Scientist: This site on an NADP-dependent oxidoreductase domain-containing protein from Leotiomyceta mixes aromatic rings, polar loops and basic side chains. How can a minibinder cover the greasy parts while satisfying the polar ones?

The target sequence is MAATALVGRLSLNSPHIPHISQSLPAFIYGTAWKKDATADLVYQALNAGIRAIDTANQPKHYQEQLVGSGIRKALQEGMVKRADIYVQTKFTSVSGQDPDDLPYDPKDPVSKQVHDSVESSLQHLRTSGDRFDDVEGSYIDTVVLHSPMPTIAETMEVWETLERFVPGKIRNLGVSNCNLFTLMDIFERATIKPAVVQNRFYPQTKFDIGLRKFCLEKAIIYQSFWTLTANPKLVWSAEVGVLANQLGISTQAALYCLVFGLGNIVVLNGTKRHERMRADLEAVELVKAFAIRSPEAWERTLQSFKKLLEDPVT

The 63-residue binder starts as MSVMISLQVDDDLTAEEIIELIKEVEEELEESSNPAERAEYREFLEVLRVYLEYVEAEEAANQ

The predicted pose of the binder on its target:
């Protein structure tokens, strides 16, 4: 588990497309709140070696079209191939949209809202890959339902509309901002099972321990966010600091690596600094080497960190 | 409970970057009339303000 997470990629459970091997790297580049800098930052992230990008079709907080521009620039320059990157976006319901700037008519039925949002995302995130044909060349690795709808019936209406794009235009589905019971409800009812869950990793949910156990059992990858931002007491804890000092890495990178060590977790990382993008990727390699070279020391460090997560944080 | 606010922030932020983000979130909170959305923004601000204190202390210690 810890060694698998530290190998740097987790295999996606996609039984509906068994002929395509899919995996997630340890870091996903988060693009929220990046505004006009979005295209350049996505390009910089790909240049630094990041190979997974997260966005949303929610103009209020994401510039999905600029994410597409950054990716196309990297592709046109031969920096990466489309098949070598993971591109994830989200459907955001009306409640999360700016009523004056959104990718669908909010007066349409929900299924049409979802359909139009996905078509918009396919256009924004289009790549030429090895083909000129935009219709057959544009696909999204995962579409995430940004937050469950108020009822399971509404959630499943959205989910079932997304399923219609699988596997030709959307390869996987996921959900964000989701508690365990809602995730279990979706999993039970869905034809295309969620492949990922994206949630806050913080004390208020006890770090999603129960949800993460369910995810592991059902082969769903957990994508953490607020990993640093909501956890200054973890970042600056003695447990994290010891690892950071021992390996000569930042405390932030040490925390990321300990979170990876929990198993079945990948992390959103949205730094605006190119050198930090590189340093965080390098830190993963250093910790992987440490875990292999000194497995008992690594296990003691992980257990100390797990104990820290179990303590009440006041 | 289910609020469609993107909260995936730039982890590993400088104090200056956190201050700028706080200002942006405060502006959106001021403009919001949706109680659930306002609650999400207030939680986000609380998290950011605590994080800022730690980042400021770390930056000062590294002077």
């Amino acid at each position: 588990m810890a060694a698998t997470a530290l190998v740097g990629r987790l295999s996606l459970n996609s039984p509906h497309i068994p002929h395509i091997s899919q995996s997630l790297p340890a870091f996903i580049y988060g693009t929220a709140w990046k505004k006009d800098a979005t295209a350049d930052l996505v390009y910089q992230a790909l240049n630094a070696g990041i190979r997974a990008i997260d966005t949303a079709n929610q103009p209020k907080h994401y510039q999905e079209q600029l994410v597409g521009s950054g990716i196309r620039k990297a592709l046109q320059e031969g920096m990466v191939k489309r098949a070598d990157i993971y591109v994830q976006t989200k459907f955001t319901s009306v409640s999360g949209q700016d009523p004056d700037d959104l990718p669908y008519d909010p007066k349409d039925p929900v299924s049409k809202q979802v359909h139009d949002s996905v078509e918009s995302s396919l256009q924004h995130l289009r790549t030429s890959g090895d083909r000129f044909d935009d219709v057959e060349g544009s696909y999204i690795d995962t579409v995430v339902l940004h937050s469950p709808m108020p009822t399971i019936a509404e959630t499943m209406e959205v989910w079932e509309t997304l399923e219609r794009f699988v596997p030709g235009k959307i390869r996987n589905l996921g959900v964000s901002n989701c508690n365990l019971f809602t995730l279990m409800d979706i999993f039970e009812r869905a034809t295309i099972k969620p492949a990922v869950v994206q949630n806050r990793f913080y004390p208020q949910t006890k770090f999603d321990i129960g949800l993460r156990k369910f995810c592991l059992e059902k082969a769903i990858i957990y994508q953490s966010f607020w990993t640093l931002t909501a956890n200054p007491k973890l970042v600056w804890s003695a447990e994290v600091g010891v690892l950071a000092n021992q390996l000569g890495i930042s405390t932030q990178a040490a925390l990321y690596c300990l979170v990876f060590g929990l198993g079945n977790i990948v992390v959103l990382n949205g730094t605006k600094r190119h050198e930090r993008m590189r340093a965080d990727l390098e830190a993963v390699e250093l910790v992987k080497a440490f875990a292999i070279r000194s497995p008992e020391a690594w296990e003691r460090t992980l257990q100390s960190f797990k104990k820290l997560l179990e303590d009440p944080v006041t | 409970m289910s609020v469609m606010i993107s909260l995936q922030v730039d982890d590993d932020l400088t104090a200056e970057e956190i201050i700028e983000l706080i200002k942006e979130v405060e502006e959106e909170l001021e403009e919001s009339s949706n109680p659930a959305e306002r609650a999400e923004y207030r939680e986000f601000l609380e998290v950011l303000r605590v994080y800022l204190e730690y980042v400021e202390a770390e930056e000062a210690a590294n002077q």

Colleague: It lays an extended loop and two helices across the site. Every structure and binding outcome here is computed, not measured. Each mutant changes the binder and is compared with the incumbent, the best design so far.

Scientist: What happens with D12V and E43W?

Colleague: Predicted binding is reduced. The binder's loop residue D12 forms salt bridges with target R273 and R276, and E43, in its second helix, pairs with target R200. Valine and tryptophan still touch the target but cannot balance those charges. Either mutation could be responsible.

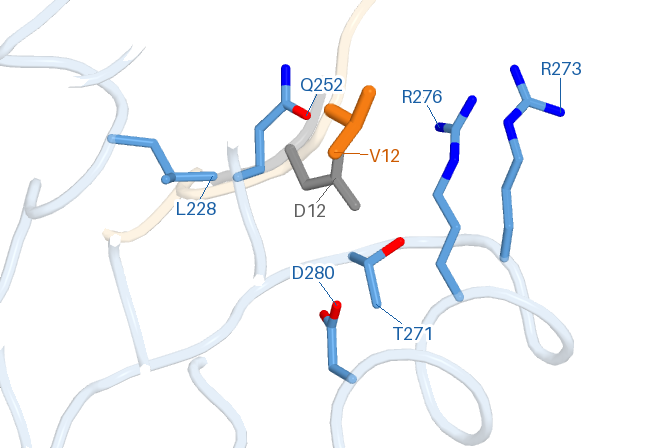
D12V near target Q252, R273 and R276, with the old side chain gray, the new one orange and target residues blue. These views use one predicted model apiece and draw its polar contacts as dashes; the text goes by what most predictions agree on, which may be fewer bonds.

Scientist: And V3T with L21I?

Colleague: Predicted binding is essentially unchanged. Threonine gains a hydrogen bond to target S95, while isoleucine, in the first helix, loses leucine's contact with target W33. The effects may offset, or both may be small.

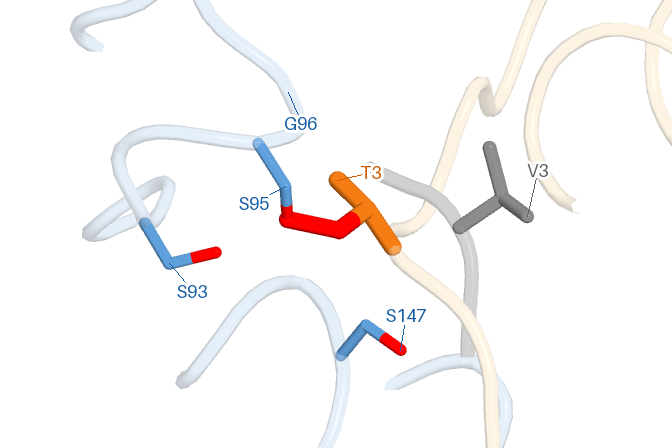
V3T beside target S93, S95, G96 and S147.

Scientist: What about S6G and D12P?

Colleague: The pair is computed to be about neutral. Glycine keeps the backbone hydrogen bond to target H61. Proline gives up the arginine salt bridges but rests against target L228 and T271, and removes a negative charge near target D280. Those bridges therefore look replaceable.

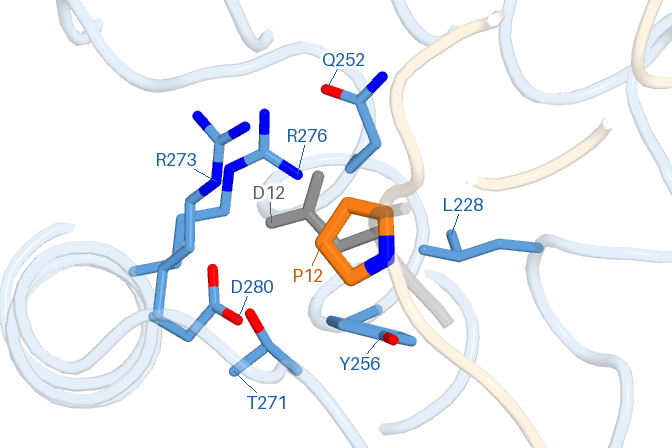
D12P among target L228, Q252, T271, R273, R276 and D280.

Scientist: How do M4L and Y41L fare?

Colleague: They leave predicted binding about the same. Methionine reaches across target T92, S95, H146 and their neighbors, whereas leucine touches only S95. Binder Y41 only grazes the target here, so L41 has little to lose.

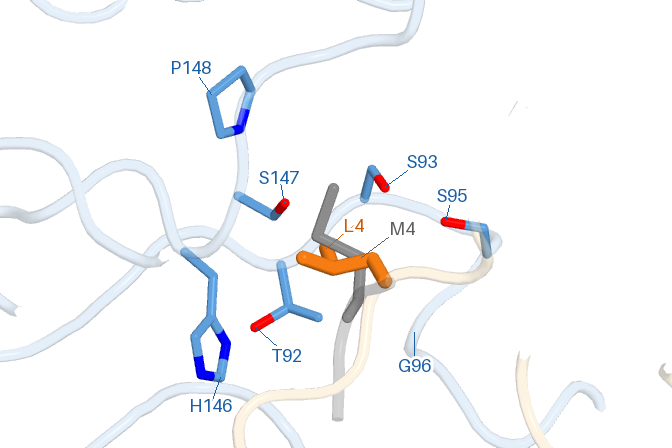
M4L near target T92, S95, H146 and S147.

Scientist: Suppose we take M4N and D10S.

Colleague: There is no clear change in predicted binding. Asparagine suits methionine's polar surroundings, hydrogen bonding to target S93 and the S147 backbone. Serine replaces a salt bridge to target K34 with a hydrogen bond and adds one to the target's G270 backbone.

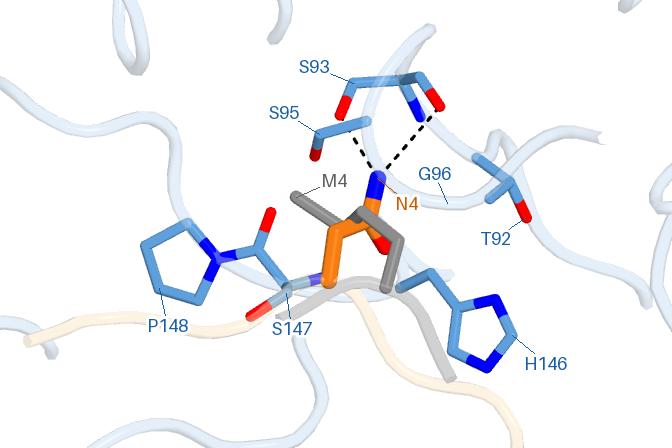
M4N near target T92, S93, H146 and S147.

Scientist: What do V50K and Y51I do?

Colleague: Predicted binding holds steady. In the second helix, lysine meets target P232 but brings a like charge near K233. Isoleucine keeps target T229 and P232 while losing tyrosine's reach to L228 and W236. The contacts don't explain why this costs nothing evident.

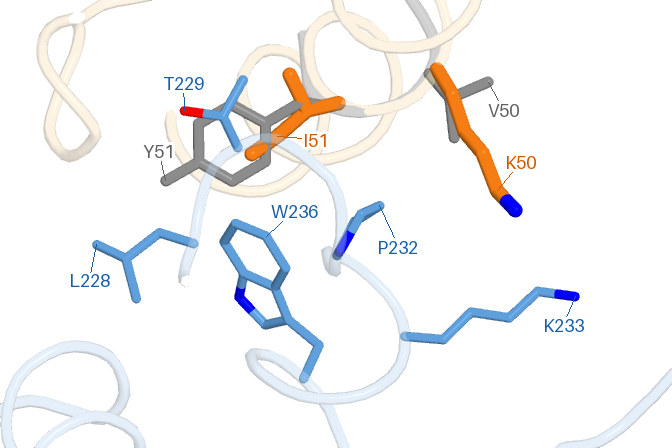
Y51I and V50K facing target T229, P232, K233 and W236.

Scientist: And S6E with D11G?

Colleague: Again predicted binding is roughly unchanged. Glutamate reaches farther than serine, hydrogen bonding to target Y62 and H146. Glycine surrenders aspartate's hydrogen bond to target T229. The incumbent is still the starting design.

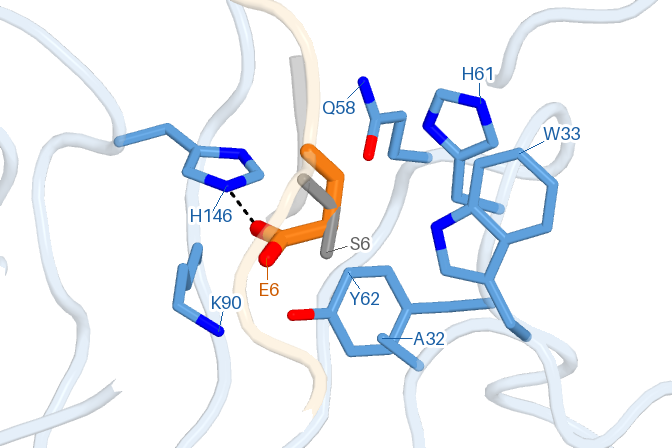
S6E among target A32, W33, H61, Y62 and H146.

Scientist: What about D11G with F44L?

Colleague: Predicted binding is improved, and this mutant becomes the incumbent. Leucine, in the second helix, touches target W33 and W226 just as phenylalanine does. Glycine only brushes the target, but its flexibility may let the loop settle differently: binder M1 and V3 gain contacts around target S147. D11G brings no gain alongside S6E, so it cannot take sole credit.

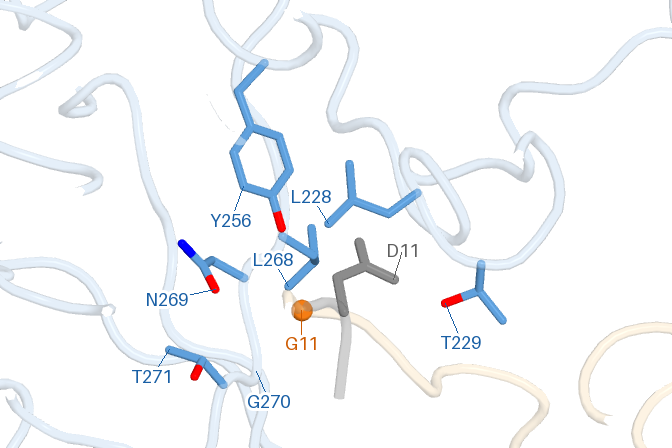
D11G near target L228, T229, N269, G270 and T271.

Scientist: How does E37P with V47T compare?

Colleague: It is computed to be strongly unfavorable. Proline removes the salt bridge from binder E37 to target K60 and, lacking a backbone NH, may disturb the second helix. Threonine puts a hydroxyl into valine's nonpolar spot and loses target W226. Both could contribute.

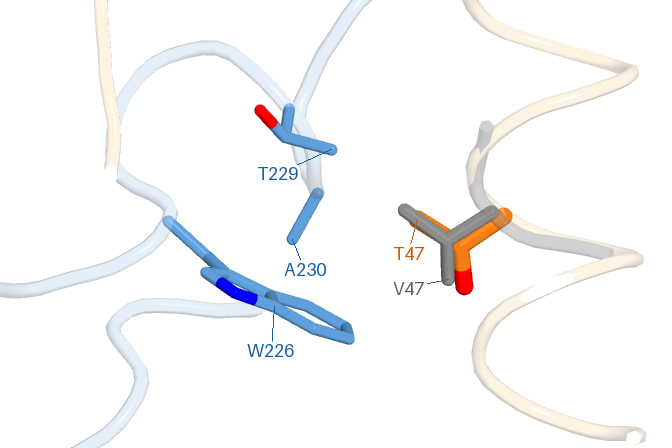
V47T facing target W226, T229 and A230.

Scientist: And Q8N with L44F?

Colleague: Predicted binding stays about level. The shorter amide trades hydrogen bonds to target D54 and Q198 for one to Y62. Restored phenylalanine meets the same target tryptophans, hinting that either hydrophobe serves. The incumbent keeps Q8 and L44.

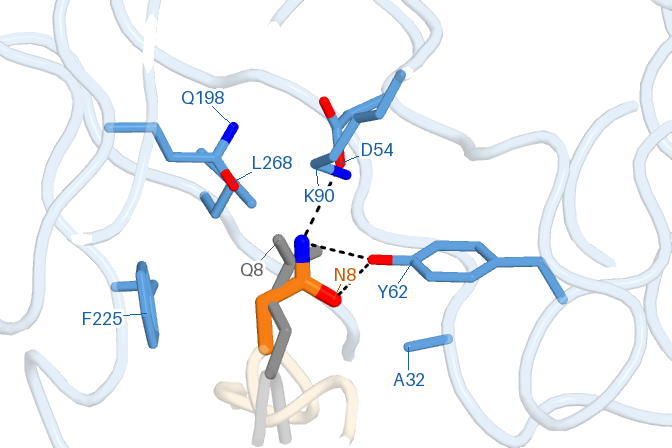
Q8N among target D54, Y62, Q198 and F225.

Scientist: What comes of E24R and E37P?

Colleague: Predicted binding is sharply reduced. Binder E24, in the first helix, pairs with target K35, so arginine turns attraction into repulsion. Proline again forfeits target K60. E37P is common to both large losses, which makes it suspect, though it is never tested alone.

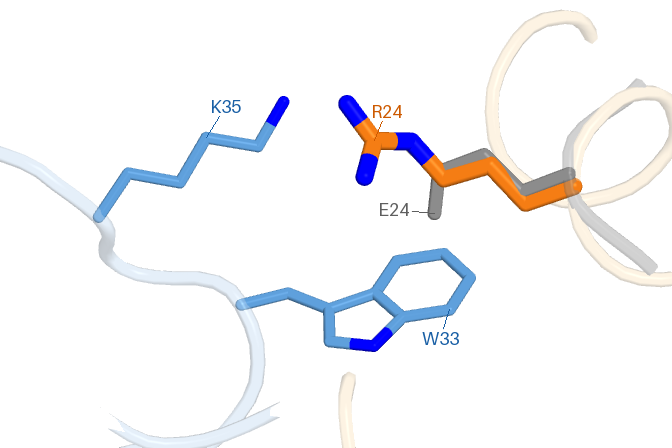
E24R near target W33 and K35, with the old binder laid onto the new pose.

Scientist: What about D10E and E17R?

Colleague: That combination is computed to be unfavorable. The longer glutamate keeps a hydrogen bond to the target's W226 backbone, but the backbone link to G270 goes. In the first helix, arginine breaks a salt bridge with target R273 and sits near K272, a plausible electrostatic penalty.

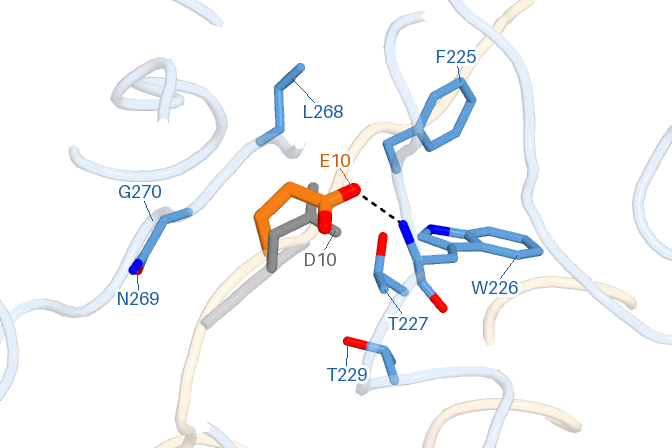
D10E beside target F225, W226, L268 and G270.

Scientist: How about Y41S with V50Y?

Colleague: Predicted binding is reduced. In this incumbent, binder Y41 lies against target W33 and H61, and serine keeps neither contact. Y50 gains contact with target P232 and K233. Lost aromatic packing may matter, although Y41L is tolerated in the starting design, where that ring hardly engages.

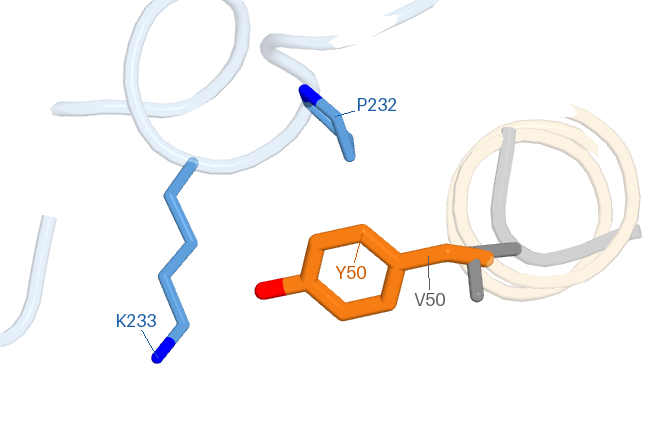
V50Y beside target P232 and K233.

Scientist: And L21N with E58R?

Colleague: A large reduction in binding is predicted. Asparagine leaves target W33, and arginine, late in the second helix, loses glutamate's hydrogen bond to target W236. L21I loses W33 without evident harm, so asparagine's polarity or the charge reversal is a likelier cause than that contact alone.

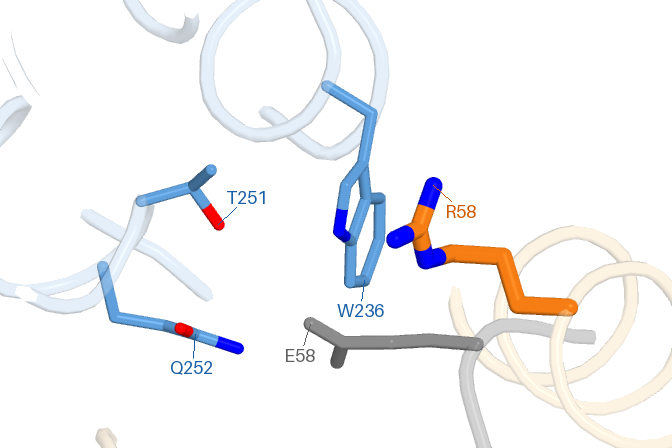
E58R near target W236, T251 and Q252.

Scientist: What happens with I5S and S6E?

Colleague: They reduce predicted binding. Serine loses isoleucine's contact with target H61. Glutamate now touches only target H146, without S6's hydrogen bonds to W33, H61 and Y62. Since S6E is tolerated earlier, its fit probably depends on the surrounding loop.

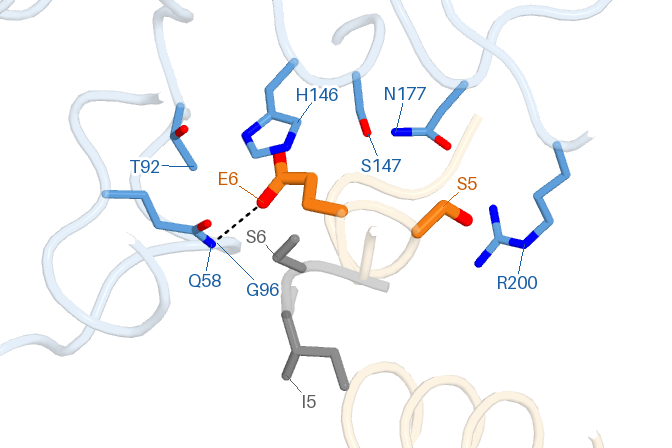
S6E and I5S with target Q58, H146, S147 and R200.

Scientist: And L21Y with E58D?

Colleague: This pair is computed to be favorable and becomes the incumbent. Tyrosine keeps leucine's contact with target W33 and extends to K272. Aspartate, though shorter, still accepts a hydrogen bond from target W236. The ring's wider reach is a plausible explanation, but neither mutation is isolated.

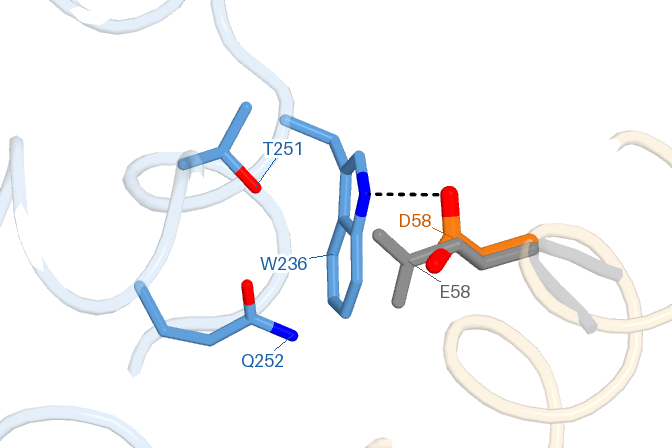
E58D near target W236, T251 and Q252.

Scientist: Which design comes out best overall?

Colleague: That one, carrying D11G, F44L, L21Y and E58D. Its predicted binding is greatly improved over the start, and its modelled interface is confident.

Its sequence is MSVMISLQVDGDLTAEEIIEYIKEVEEELEESSNPAERAEYRELLEVLRVYLEYVEADEAANQ

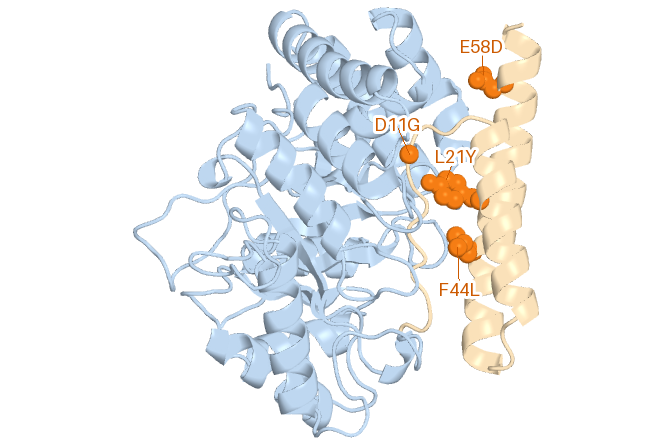
The final complex, with the target pale blue, the binder pale orange and side chains that differ from the start as orange spheres.

Scientist: So what does this target want from a binder?

Colleague: The predictions favor nonpolar cover for its tryptophans. Binder Y21, V25, Y41 and L44 surround target W33, L44 and V47 meet W226, and Y54 meets W236, with an acid at binder position 58 accepting that ring's hydrogen bond. They also favor acids at binder positions 17, 24, 37 and 43, facing target R273, K35, K60 and R200.

In the binder's loop, the favored arrangement has I5 against target H61, S6 hydrogen bonded nearby, an amide at 8 and glycine at 11. Position 4 tolerates varied side chains. Avoid proline at 37, arginine at 17, 24 or 58, and small polar replacements at 5, 21, 41 or 47. Because the mutations come in pairs, each of these preferences remains an inference.